# Shaping an antibody interface against a bacterial glutaredoxin

The starting design is an antibody Fv directed at a bacterial glutaredoxin, a small redox protein.

Target: MSSVPVLMYSTPSCPYCRMAESLLRSKGVTPEQIRIDRDPQQRQVMTTRSHGRHTVPQIFIGEQHVGGYDDLAALDKKGLLDGLLRGKS

Starting design: VH: EVQLVESGGGLVQPGGSLRLSCAASGFTISRYYIHWVRKAPGKGLEWVARIFPLFDTTRYADSVKGRFTISADTSKNTAYLQMNSLRAEDTAVYYCSRYGSSSRPGLLYWGQGTLVTVSS VL: DIQMTQSPSSLSASVGDRVTITCRASQDISISLAWYQEKPGKAPKLLIYSASTLQSGVPSRFSGSRSGTDFTLTISSLQPEDFATYYCQQDFGEPWTFGQGTKVEIK

Modelled complex:
Amino acid sequence: MSSVPVLMYSTPSCPYCRMAESLLRSKGVTPEQIRIDRDPQQRQVMTTRSHGRHTVPQIFIGEQHVGGYDDLAALDKKGLLDGLLRGKS
Amino acid sequence: EVQLVESGGGLVQPGGSLRLSCAASGFTISRYYIHWVRKAPGKGLEWVARIFPLFDTTRYADSVKGRFTISADTSKNTAYLQMNSLRAEDTAVYYCSRYGSSSRPGLLYWGQGTLVTVSS
Amino acid sequence: DIQMTQSPSSLSASVGDRVTITCRASQDISISLAWYQEKPGKAPKLLIYSASTLQSGVPSRFSGSRSGTDFTLTISSLQPEDFATYYCQQDFGEPWTFGQGTKVEIK
Repeated sequence: MSSVPVLMYSTPSCPYCRMAESLLRSKGVTPEQIRIDRDPQQRQVMTTRSHGRHTVPQIFIGEQHVGGYDDLAALDKKGLLDGLLRGKS
Repeated sequence: EVQLVESGGGLVQPGGSLRLSCAASGFTISRYYIHWVRKAPGKGLEWVARIFPLFDTTRYADSVKGRFTISADTSKNTAYLQMNSLRAEDTAVYYCSRYGSSSRPGLLYWGQGTLVTVSS
Repeated sequence: DIQMTQSPSSLSASVGDRVTITCRASQDISISLAWYQEKPGKAPKLLIYSASTLQSGVPSRFSGSRSGTDFTLTISSLQPEDFATYYCQQDFGEPWTFGQGTKVEIK
């Protein structure tokens, strides 16, 4: 019953990052956070992995790029988030 | 449909105070950045302040810091800009705007603007 | 603060012309740049965000590009409704800043 790795690029005091973290915690998941406010290399990595997005958060579940908070919330509203967090193995 | 309506502009003497309102409809302001942007006569656009109402987090341009206060009343779905110690250079049309969303940057929705004139 | 230097400050063009407006950031801002159109008596309208992404409902004759800290708005074939003032704006770091504006005039 291993959870799939969840990664979130963020900055301190980011409102949508706090909302995304809260949603994930409501599912029993604490995302690993990569802070980009003091790390230009990680900002470049985020932009590349998200196919040109520059906003935070950017959320990855396993290898899948989910997007930002509104993308995460939309998956949950559709009932697709729980399955993604469990993985398909 | 998302709408923003500014009000409260008018003529005020230097050193005076004025409170602008931004009444929102078609969305709940609590989960969006709300911004104030102004355009002075013969000048370009200038960002003034923003708030994220859910967490009451605010930021200000240096030109207004200490004199202006942005706030929100989520029960009235309205943001405010309290302007104190007004100066002639604060004369402008003031717009409120909603930033798109968490994944969609840009000042997407704008009100019609309200004119503030600071003159003796 | 991040300064946005826009050029030209004004230009005259005819319907059908290709129009190019440039904006330079005083530091690296990645792709954190938007373009707005302003007409007299109207609120600004978002045209492009993230340097090159066209906002929904904006005609395809508008495009944006980036080279380092230089950003370009292009109107491929100017239409009568495109006579307006255009602003770039960075959302990389607060305080957010706009360019000085470029007024596009007929003729």

Residues are numbered sequentially along each chain. Binder residues are marked heavy or light, and all others belong to the target. Every structure and binding outcome here comes from computation, not measurement.

Heavy Tyr33, Phe52, Leu54 and Phe55 cover a helical patch formed by Pro15, Tyr16, Arg18 and Met19, while heavy Arg31 touches Met19 and hydrogen-bonds to Tyr16 through its backbone. In the third binding loop (CDR3), heavy Ser101, Ser102 and Ser103 hydrogen-bond to Asp70, the last also to Asp71, and heavy Pro105 rests on His54 and Thr55. The light chain gathers around His54 and reaches Arg43. This design is the first lead.

## Heavy CDR3 and the target's aspartates

If heavy serine 102 to glutamine and serine 103 to asparagine go in, is the predicted complex more or less stable? About equally stable, so the lead stays. The longer heavy Gln102 reaches Thr55, Val56, Pro57, Gly68 and Tyr69, but both positions give up their bonds to Asp70. The gains and losses seem to cancel.

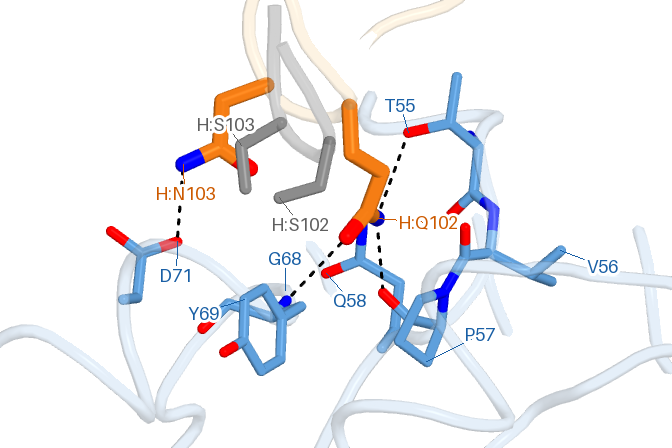
Heavy serine 102 to glutamine and serine 103 to asparagine near Thr55, Val56 and Asp71, with old side chains gray, new ones orange and target residues blue. The close-ups each come from a single predicted structure, whose polar contacts are dashed; only those that persist from model to model count as bonds in the text.

Do heavy serine 103 to leucine, heavy proline 105 to glycine and light aspartate 91 to glutamine tend to improve or spoil predicted binding? They spoil it badly, leaving no reliable pose. Leucine cannot replace the hydroxyl that bonds to Asp70 and Asp71, glycine may loosen the loop, and light Asp91's bond to His54 is put at risk. Any of these could be responsible.

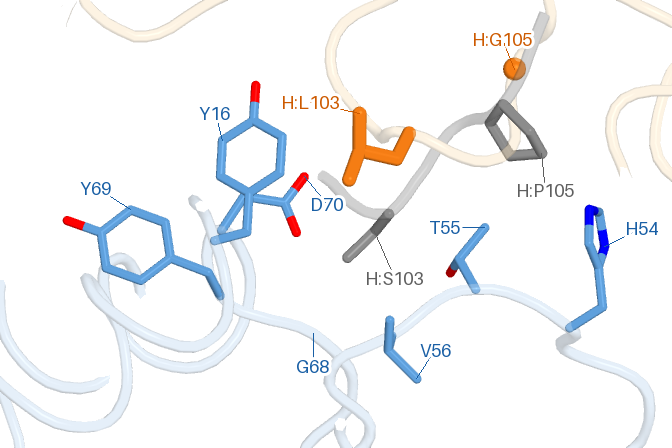
Heavy serine 103 to leucine and proline 105 to glycine, overlaid on the earlier pose near His54, Thr55 and Asp70.

Do heavy tyrosine 99 to arginine, heavy arginine 104 to valine and light serine 52 to aspartate compromise predicted binding? No, the variant roughly matches the current lead, which stays. None of the original residues holds the target steadily, and heavy Arg99 only grazes Tyr16 and Thr55. Neighbouring contacts with His54 and Asp71 disappear at little apparent cost.

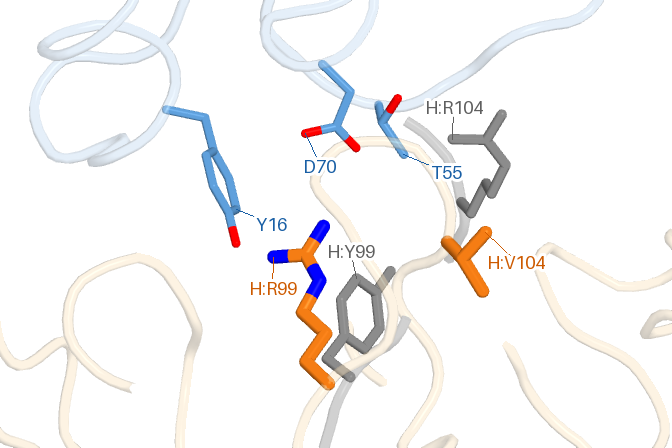
Heavy tyrosine 99 to arginine and arginine 104 to valine, with Tyr16, Thr55 and Asp70.

## The Pro15 patch and the CDR1 loops

With heavy tyrosine 33 to leucine, heavy threonine 57 to tyrosine and light phenylalanine 92 to tyrosine, is the modelled complex more or less stable? About the same, and nothing is kept. Heavy Leu33 barely reaches Pro15 and Tyr16, where the ring used to sit. Heavy Tyr57 may compensate by lying against Ser13 and Pro15 and bonding to Arg18. Light 92 touches Arg43 either way.

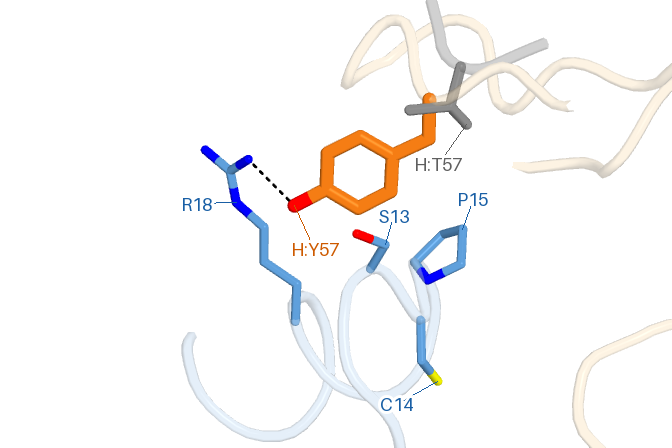
Heavy threonine 57 to tyrosine beside Ser13, Pro15 and Arg18.

Are heavy phenylalanine 52 to valine and serine 102 to asparagine expected to help or harm binding? They harm it greatly, and the variant has no dependable pose. Valine is probably too small to span Pro15, Tyr16 and Met19 as the ring does, though asparagine may also disturb the bonds to Asp70.

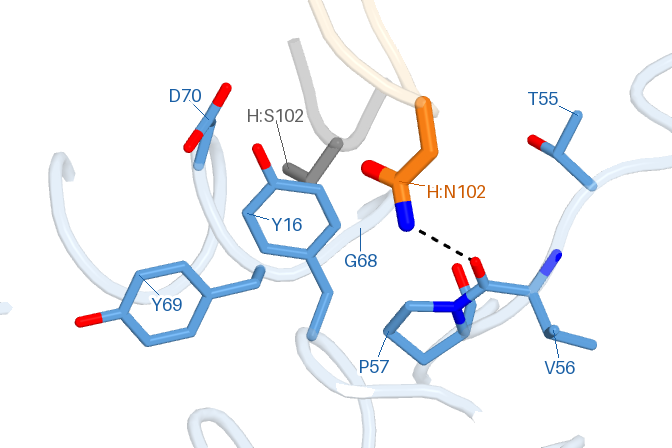
Heavy serine 102 to asparagine near Tyr16, Tyr69 and Asp70.

Do heavy isoleucine 29 to phenylalanine, heavy arginine 31 to aspartate and light isoleucine 31 to tyrosine weaken predicted binding? No, they improve it, and this variant becomes the current lead. Heavy Asp31 keeps the Met19 contact and the bond to Tyr16, which needs only backbone. Light 31 moves from His54 to Thr47, and heavy 29 stays off the target. Heavy Ser102 trades its Asp70 bonds for close contact and a bond to the Tyr69 backbone. Less positive charge may suit a site bearing several arginines, but no mutation is tested alone.

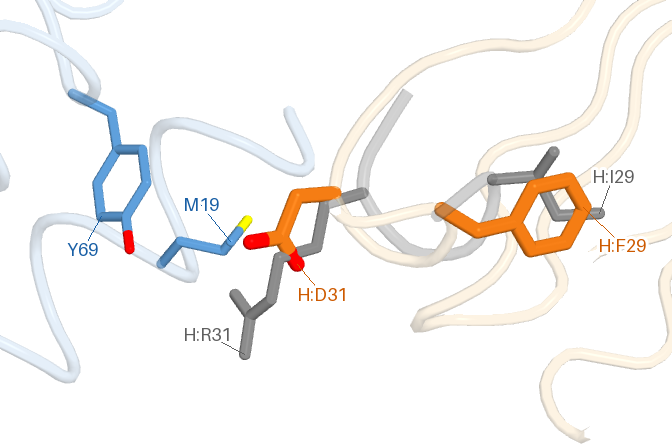
Heavy arginine 31 to aspartate and isoleucine 29 to phenylalanine, with Met19 and Tyr69.

Would heavy phenylalanine 55 to tyrosine and threonine 57 to serine make the predicted complex more or less stable? Much less stable, with no trustworthy pose. Heavy Thr57 only brushes the target, so suspicion falls on heavy 55. Its ring lies against Pro15, Arg18 and Met19, where an added hydroxyl may not fit.

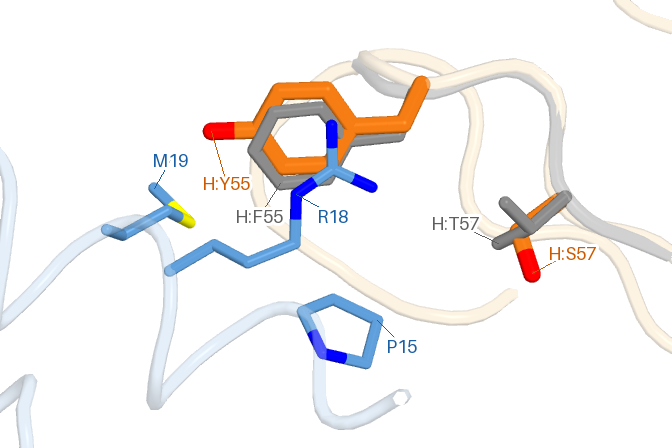
Heavy phenylalanine 55 to tyrosine and threonine 57 to serine, overlaid on the earlier pose by Pro15, Arg18 and Met19.

Do heavy tyrosine 33 to leucine, heavy proline 105 to glycine and light serine 32 to glycine improve or spoil modelled binding? They spoil it severely, and no clear pose emerges. The mutations remove a ring from Pro15 and Tyr16, a rigid residue from Thr55 and a hydroxyl from His54. Heavy Leu33 was tolerated earlier, so the glycines, or the absence of heavy Tyr57, may explain the difference.

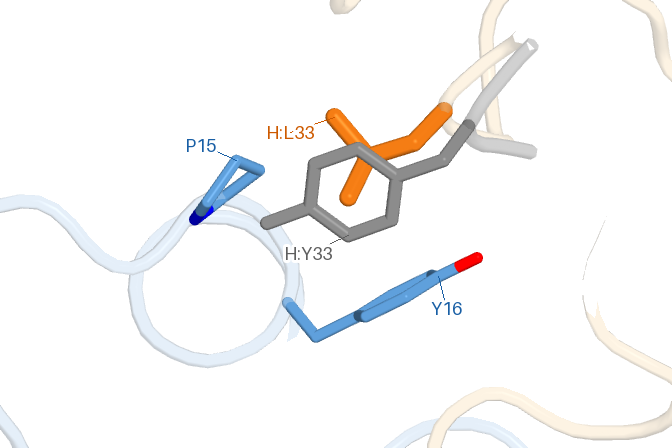
Heavy tyrosine 33 to leucine, overlaid on the earlier pose beside Pro15 and Tyr16.

Do heavy tyrosine 33 to phenylalanine and light serine 30 to threonine compromise predicted binding? Yes, so the lead stays. Heavy Phe33 adds Met19 to its contacts and light 30 remains marginal, but the binder shifts. Heavy Asp31 leaves Tyr16 and Met19 for a salt bridge with Lys77, and heavy Phe52 slips off Pro15. The new contacts apparently do not repay those losses.

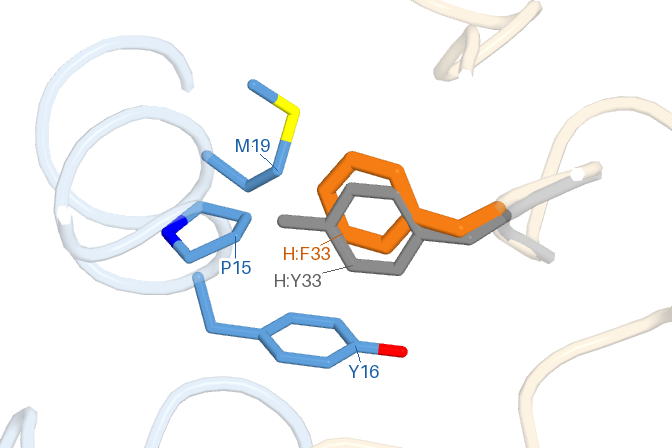
Heavy tyrosine 33 to phenylalanine by Pro15, Tyr16 and Met19, with the old binder overlaid on the new pose.

## In and around the CDR3 loops

If heavy tyrosine 99 to glutamate, heavy arginine 104 to isoleucine and light phenylalanine 92 to tyrosine go in, is the computed complex more or less stable? More stable, and all three join the current lead. None of the new residues holds the target steadily, and light 92 loses Arg43. Heavy Ser102 regains its bonds to Asp70, although heavy Ser103 loses a backbone bond there. The benefit may be indirect, through loop shape or charge.

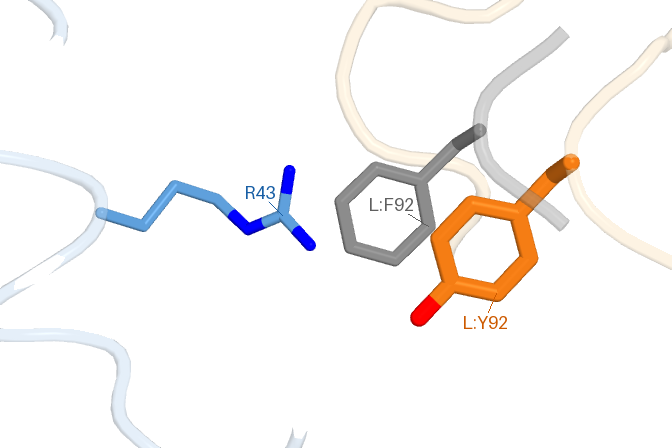
Light phenylalanine 92 to tyrosine, with Arg43.

Do heavy glutamate 99 to arginine, heavy glycine 100 to proline and light tyrosine 31 to leucine tend to help or harm predicted binding? They harm it considerably. Heavy Arg99 skims Thr55, heavy 100 stays clear of the target, and light 31, which in this lead rests on His54, moves to Thr47 and Gly52. The contacts explain little. Proline may strain the loop, or the charge reversal may be costly, although heavy Arg99 was tolerated before.

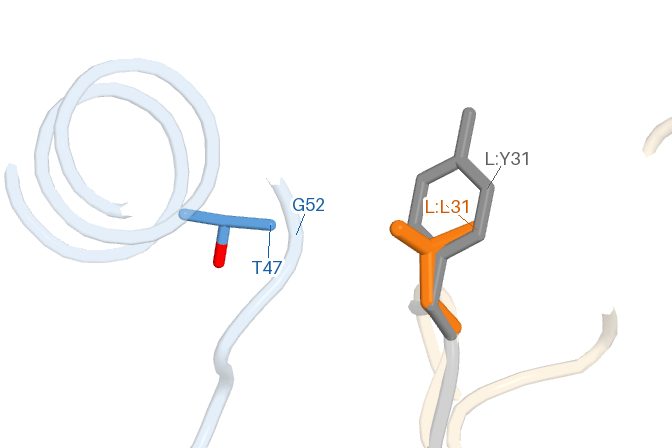
Light tyrosine 31 to leucine by Thr47 and Gly52, with the old binder overlaid on the new pose.

Do heavy tyrosine 32 to phenylalanine and serine 102 to arginine compromise modelled binding? Yes, greatly. Heavy 32 hardly touches Tyr16 in either form. Heavy Arg102 forms a salt bridge with Asp70, but the bonds from heavy 101, 102 and 103 to Asp70 vanish, as does heavy Asp31's bond to Tyr16. A bulky residue seems to displace more than its charge earns.

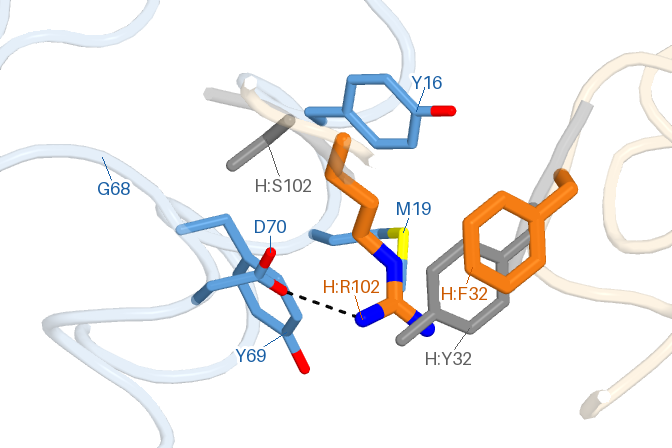
Heavy serine 102 to arginine and tyrosine 32 to phenylalanine, with Tyr16, Tyr69 and Asp70.

## Heavy CDR2, heavy CDR3 and the light-chain rim

With heavy phenylalanine 52 to tryptophan, heavy phenylalanine 55 to tryptophan and light serine 30 to tryptophan, is the predicted complex more or less stable? Far less stable. Light Trp30 gains Ile36, Arg43, Met46 and His54, but heavy 52 loses Tyr16, heavy 55 abandons its patch for Ser22, and heavy Asp31 loses its Tyr16 bond. Extra surface at the rim does not appear to offset a poorer central fit.

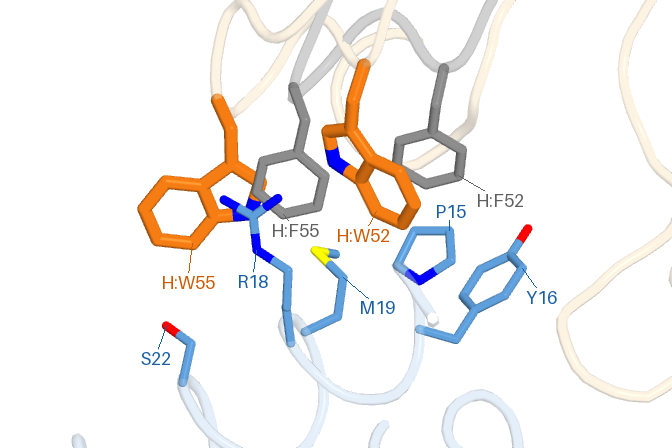
Heavy phenylalanine 52 to tryptophan and phenylalanine 55 to tryptophan near Pro15, Met19 and Ser22.

Are heavy aspartate 31 to phenylalanine, phenylalanine 52 to tyrosine and phenylalanine 55 to tyrosine expected to improve or spoil binding? They spoil it badly, with no credible pose. All three positions touch Met19 in the lead, so a new ring and two hydroxyls may crowd this largely nonpolar surface.

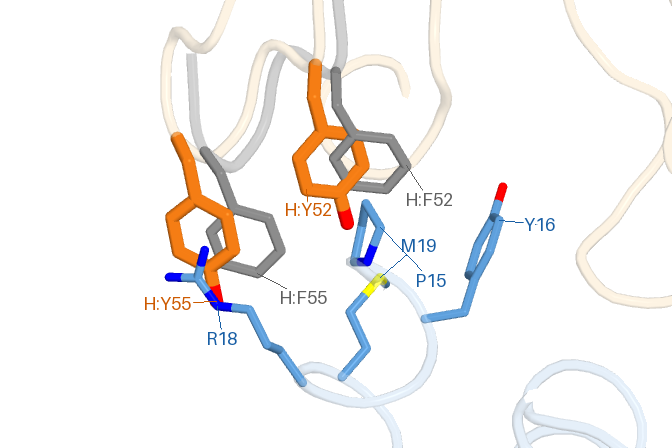
Heavy phenylalanine 55 to tyrosine and phenylalanine 52 to tyrosine, overlaid on the earlier pose by Pro15, Tyr16 and Met19.

Do heavy phenylalanine 52 to isoleucine and phenylalanine 55 to tryptophan weaken predicted binding? Yes, sharply, and the pose is uncertain. Both replacements are hydrophobic, which suggests that covering Pro15 and Met19 also takes a matching shape.

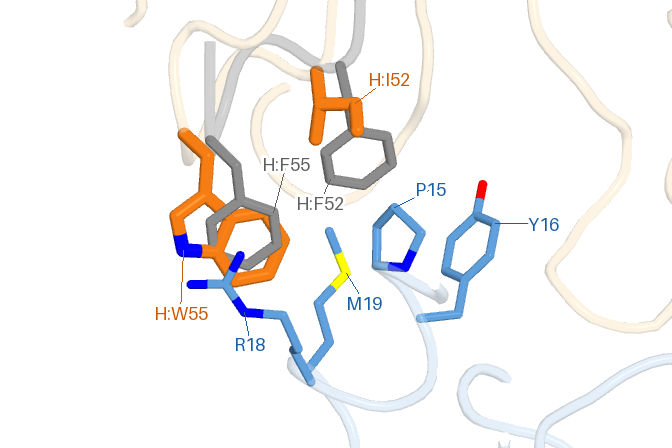
Heavy phenylalanine 52 to isoleucine and phenylalanine 55 to tryptophan near Pro15, Tyr16, Arg18 and Met19.

Would light serine 30 to asparagine and tryptophan 96 to alanine make the modelled complex more or less stable? More stable, and both enter the current lead. Light 30 just brushes Arg43 before and after, and light 96 has no steady contact in either form. The contacts do not explain the gain, though removing a large ring might let nearby loops settle.

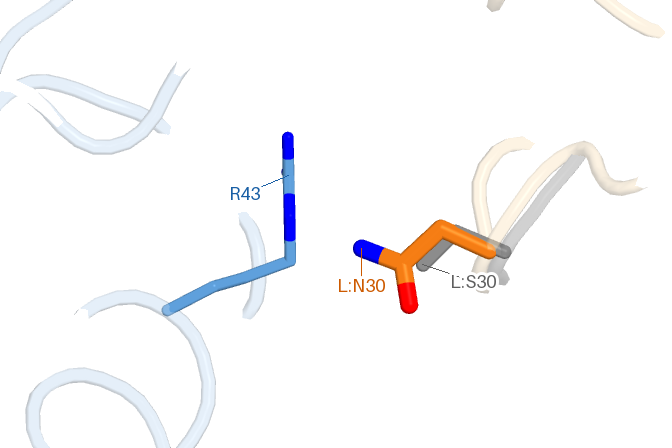
Light serine 30 to asparagine beside Arg43.

Do heavy phenylalanine 55 to glutamate, heavy proline 105 to glutamine and light tyrosine 31 to glutamine help or harm predicted binding? They harm it severely, leaving no reliable pose. Glutamate could in principle pair with Arg18, but it offers Pro15 and Met19 little. The rings against Thr55 and His54 go too, so the cause cannot be singled out.

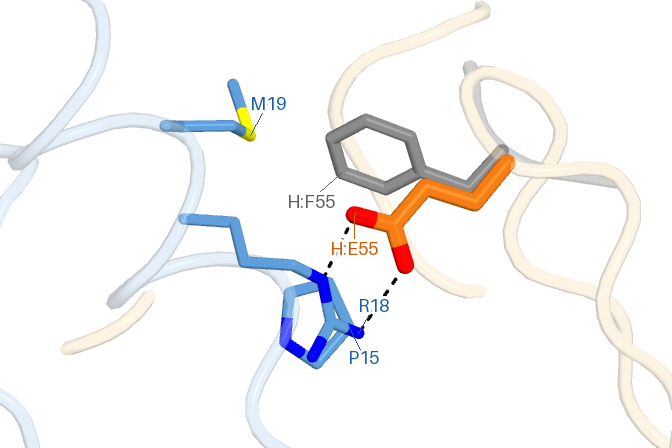
Heavy phenylalanine 55 to glutamate beside Pro15, Arg18 and Met19.

Do heavy serine 102 to glutamate and light tyrosine 31 to leucine compromise predicted binding? Yes, and the lead stays. Light Leu31 still touches His54, and heavy Glu102 keeps the bonds to the Tyr69 and Asp70 backbone while reaching Pro57 and Gly68. However, its negative charge sits close to Asp70, and heavy Ser101 and Ser103 lose their bonds there, plausibly as a result of repulsion.

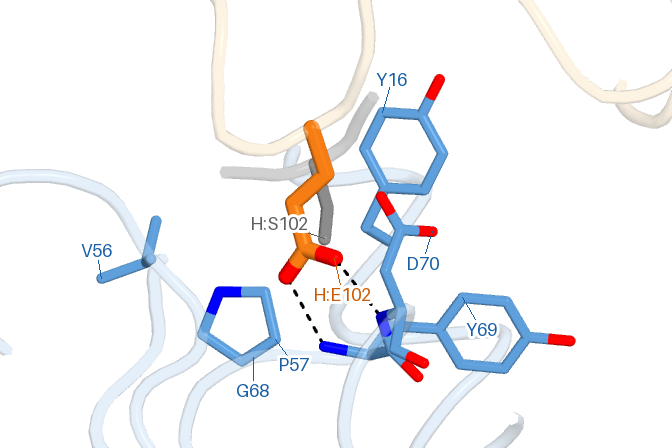
Heavy serine 102 to glutamate near Pro57, Gly68, Tyr69 and Asp70.

## The whole interface

The best design carries heavy Phe29, Asp31, Glu99 and Ile104 with light Asn30, Tyr31, Tyr92 and Ala96. It is predicted to bind far better than the start, with a confidently modelled interface.

Final design: VH: EVQLVESGGGLVQPGGSLRLSCAASGFTFSDYYIHWVRKAPGKGLEWVARIFPLFDTTRYADSVKGRFTISADTSKNTAYLQMNSLRAEDTAVYYCSREGSSSIPGLLYWGQGTLVTVSS VL: DIQMTQSPSSLSASVGDRVTITCRASQDINYSLAWYQEKPGKAPKLLIYSASTLQSGVPSRFSGSRSGTDFTLTISSLQPEDFATYYCQQDYGEPATFGQGTKVEIK

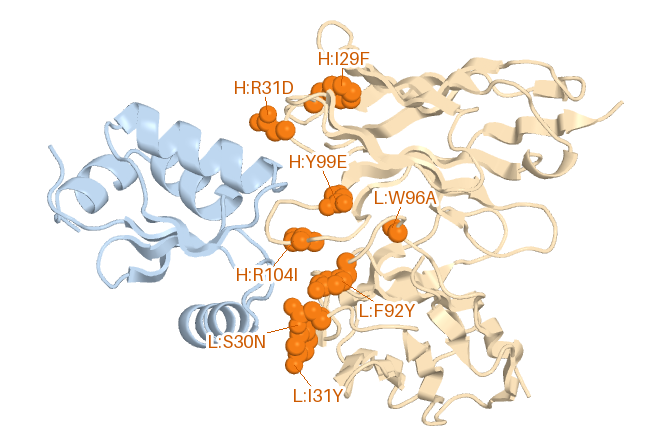
The final complex, with the target pale blue, the binder pale orange and side chains that differ from the start as orange spheres.

The predictions favor a nonpolar cover over Pro15, Tyr16 and Met19: phenylalanine at heavy 52 and 55, supported by heavy Tyr33 and Leu54, with heavy 31's backbone bonded to Tyr16. Every variant that replaces either phenylalanine fares far worse, although each carries more than one mutation.

At Asp70, they favor small hydrogen-bond donors, the serines at heavy 101 to 103. A glutamine and asparagine pair at heavy 102 and 103 only breaks even, and variants with either charge at heavy 102 fall behind. Heavy Pro105 on Thr55 and light Tyr31 on His54 complete the modelled interface.

The predicted gains come from grouped mutations around these anchors, often at positions with little direct contact, and leave the binder less positively charged. The predictions argue against resizing the two phenylalanines or making them polar, replacing heavy Pro105, and adding rim contacts or salt bridges at the expense of the central fit.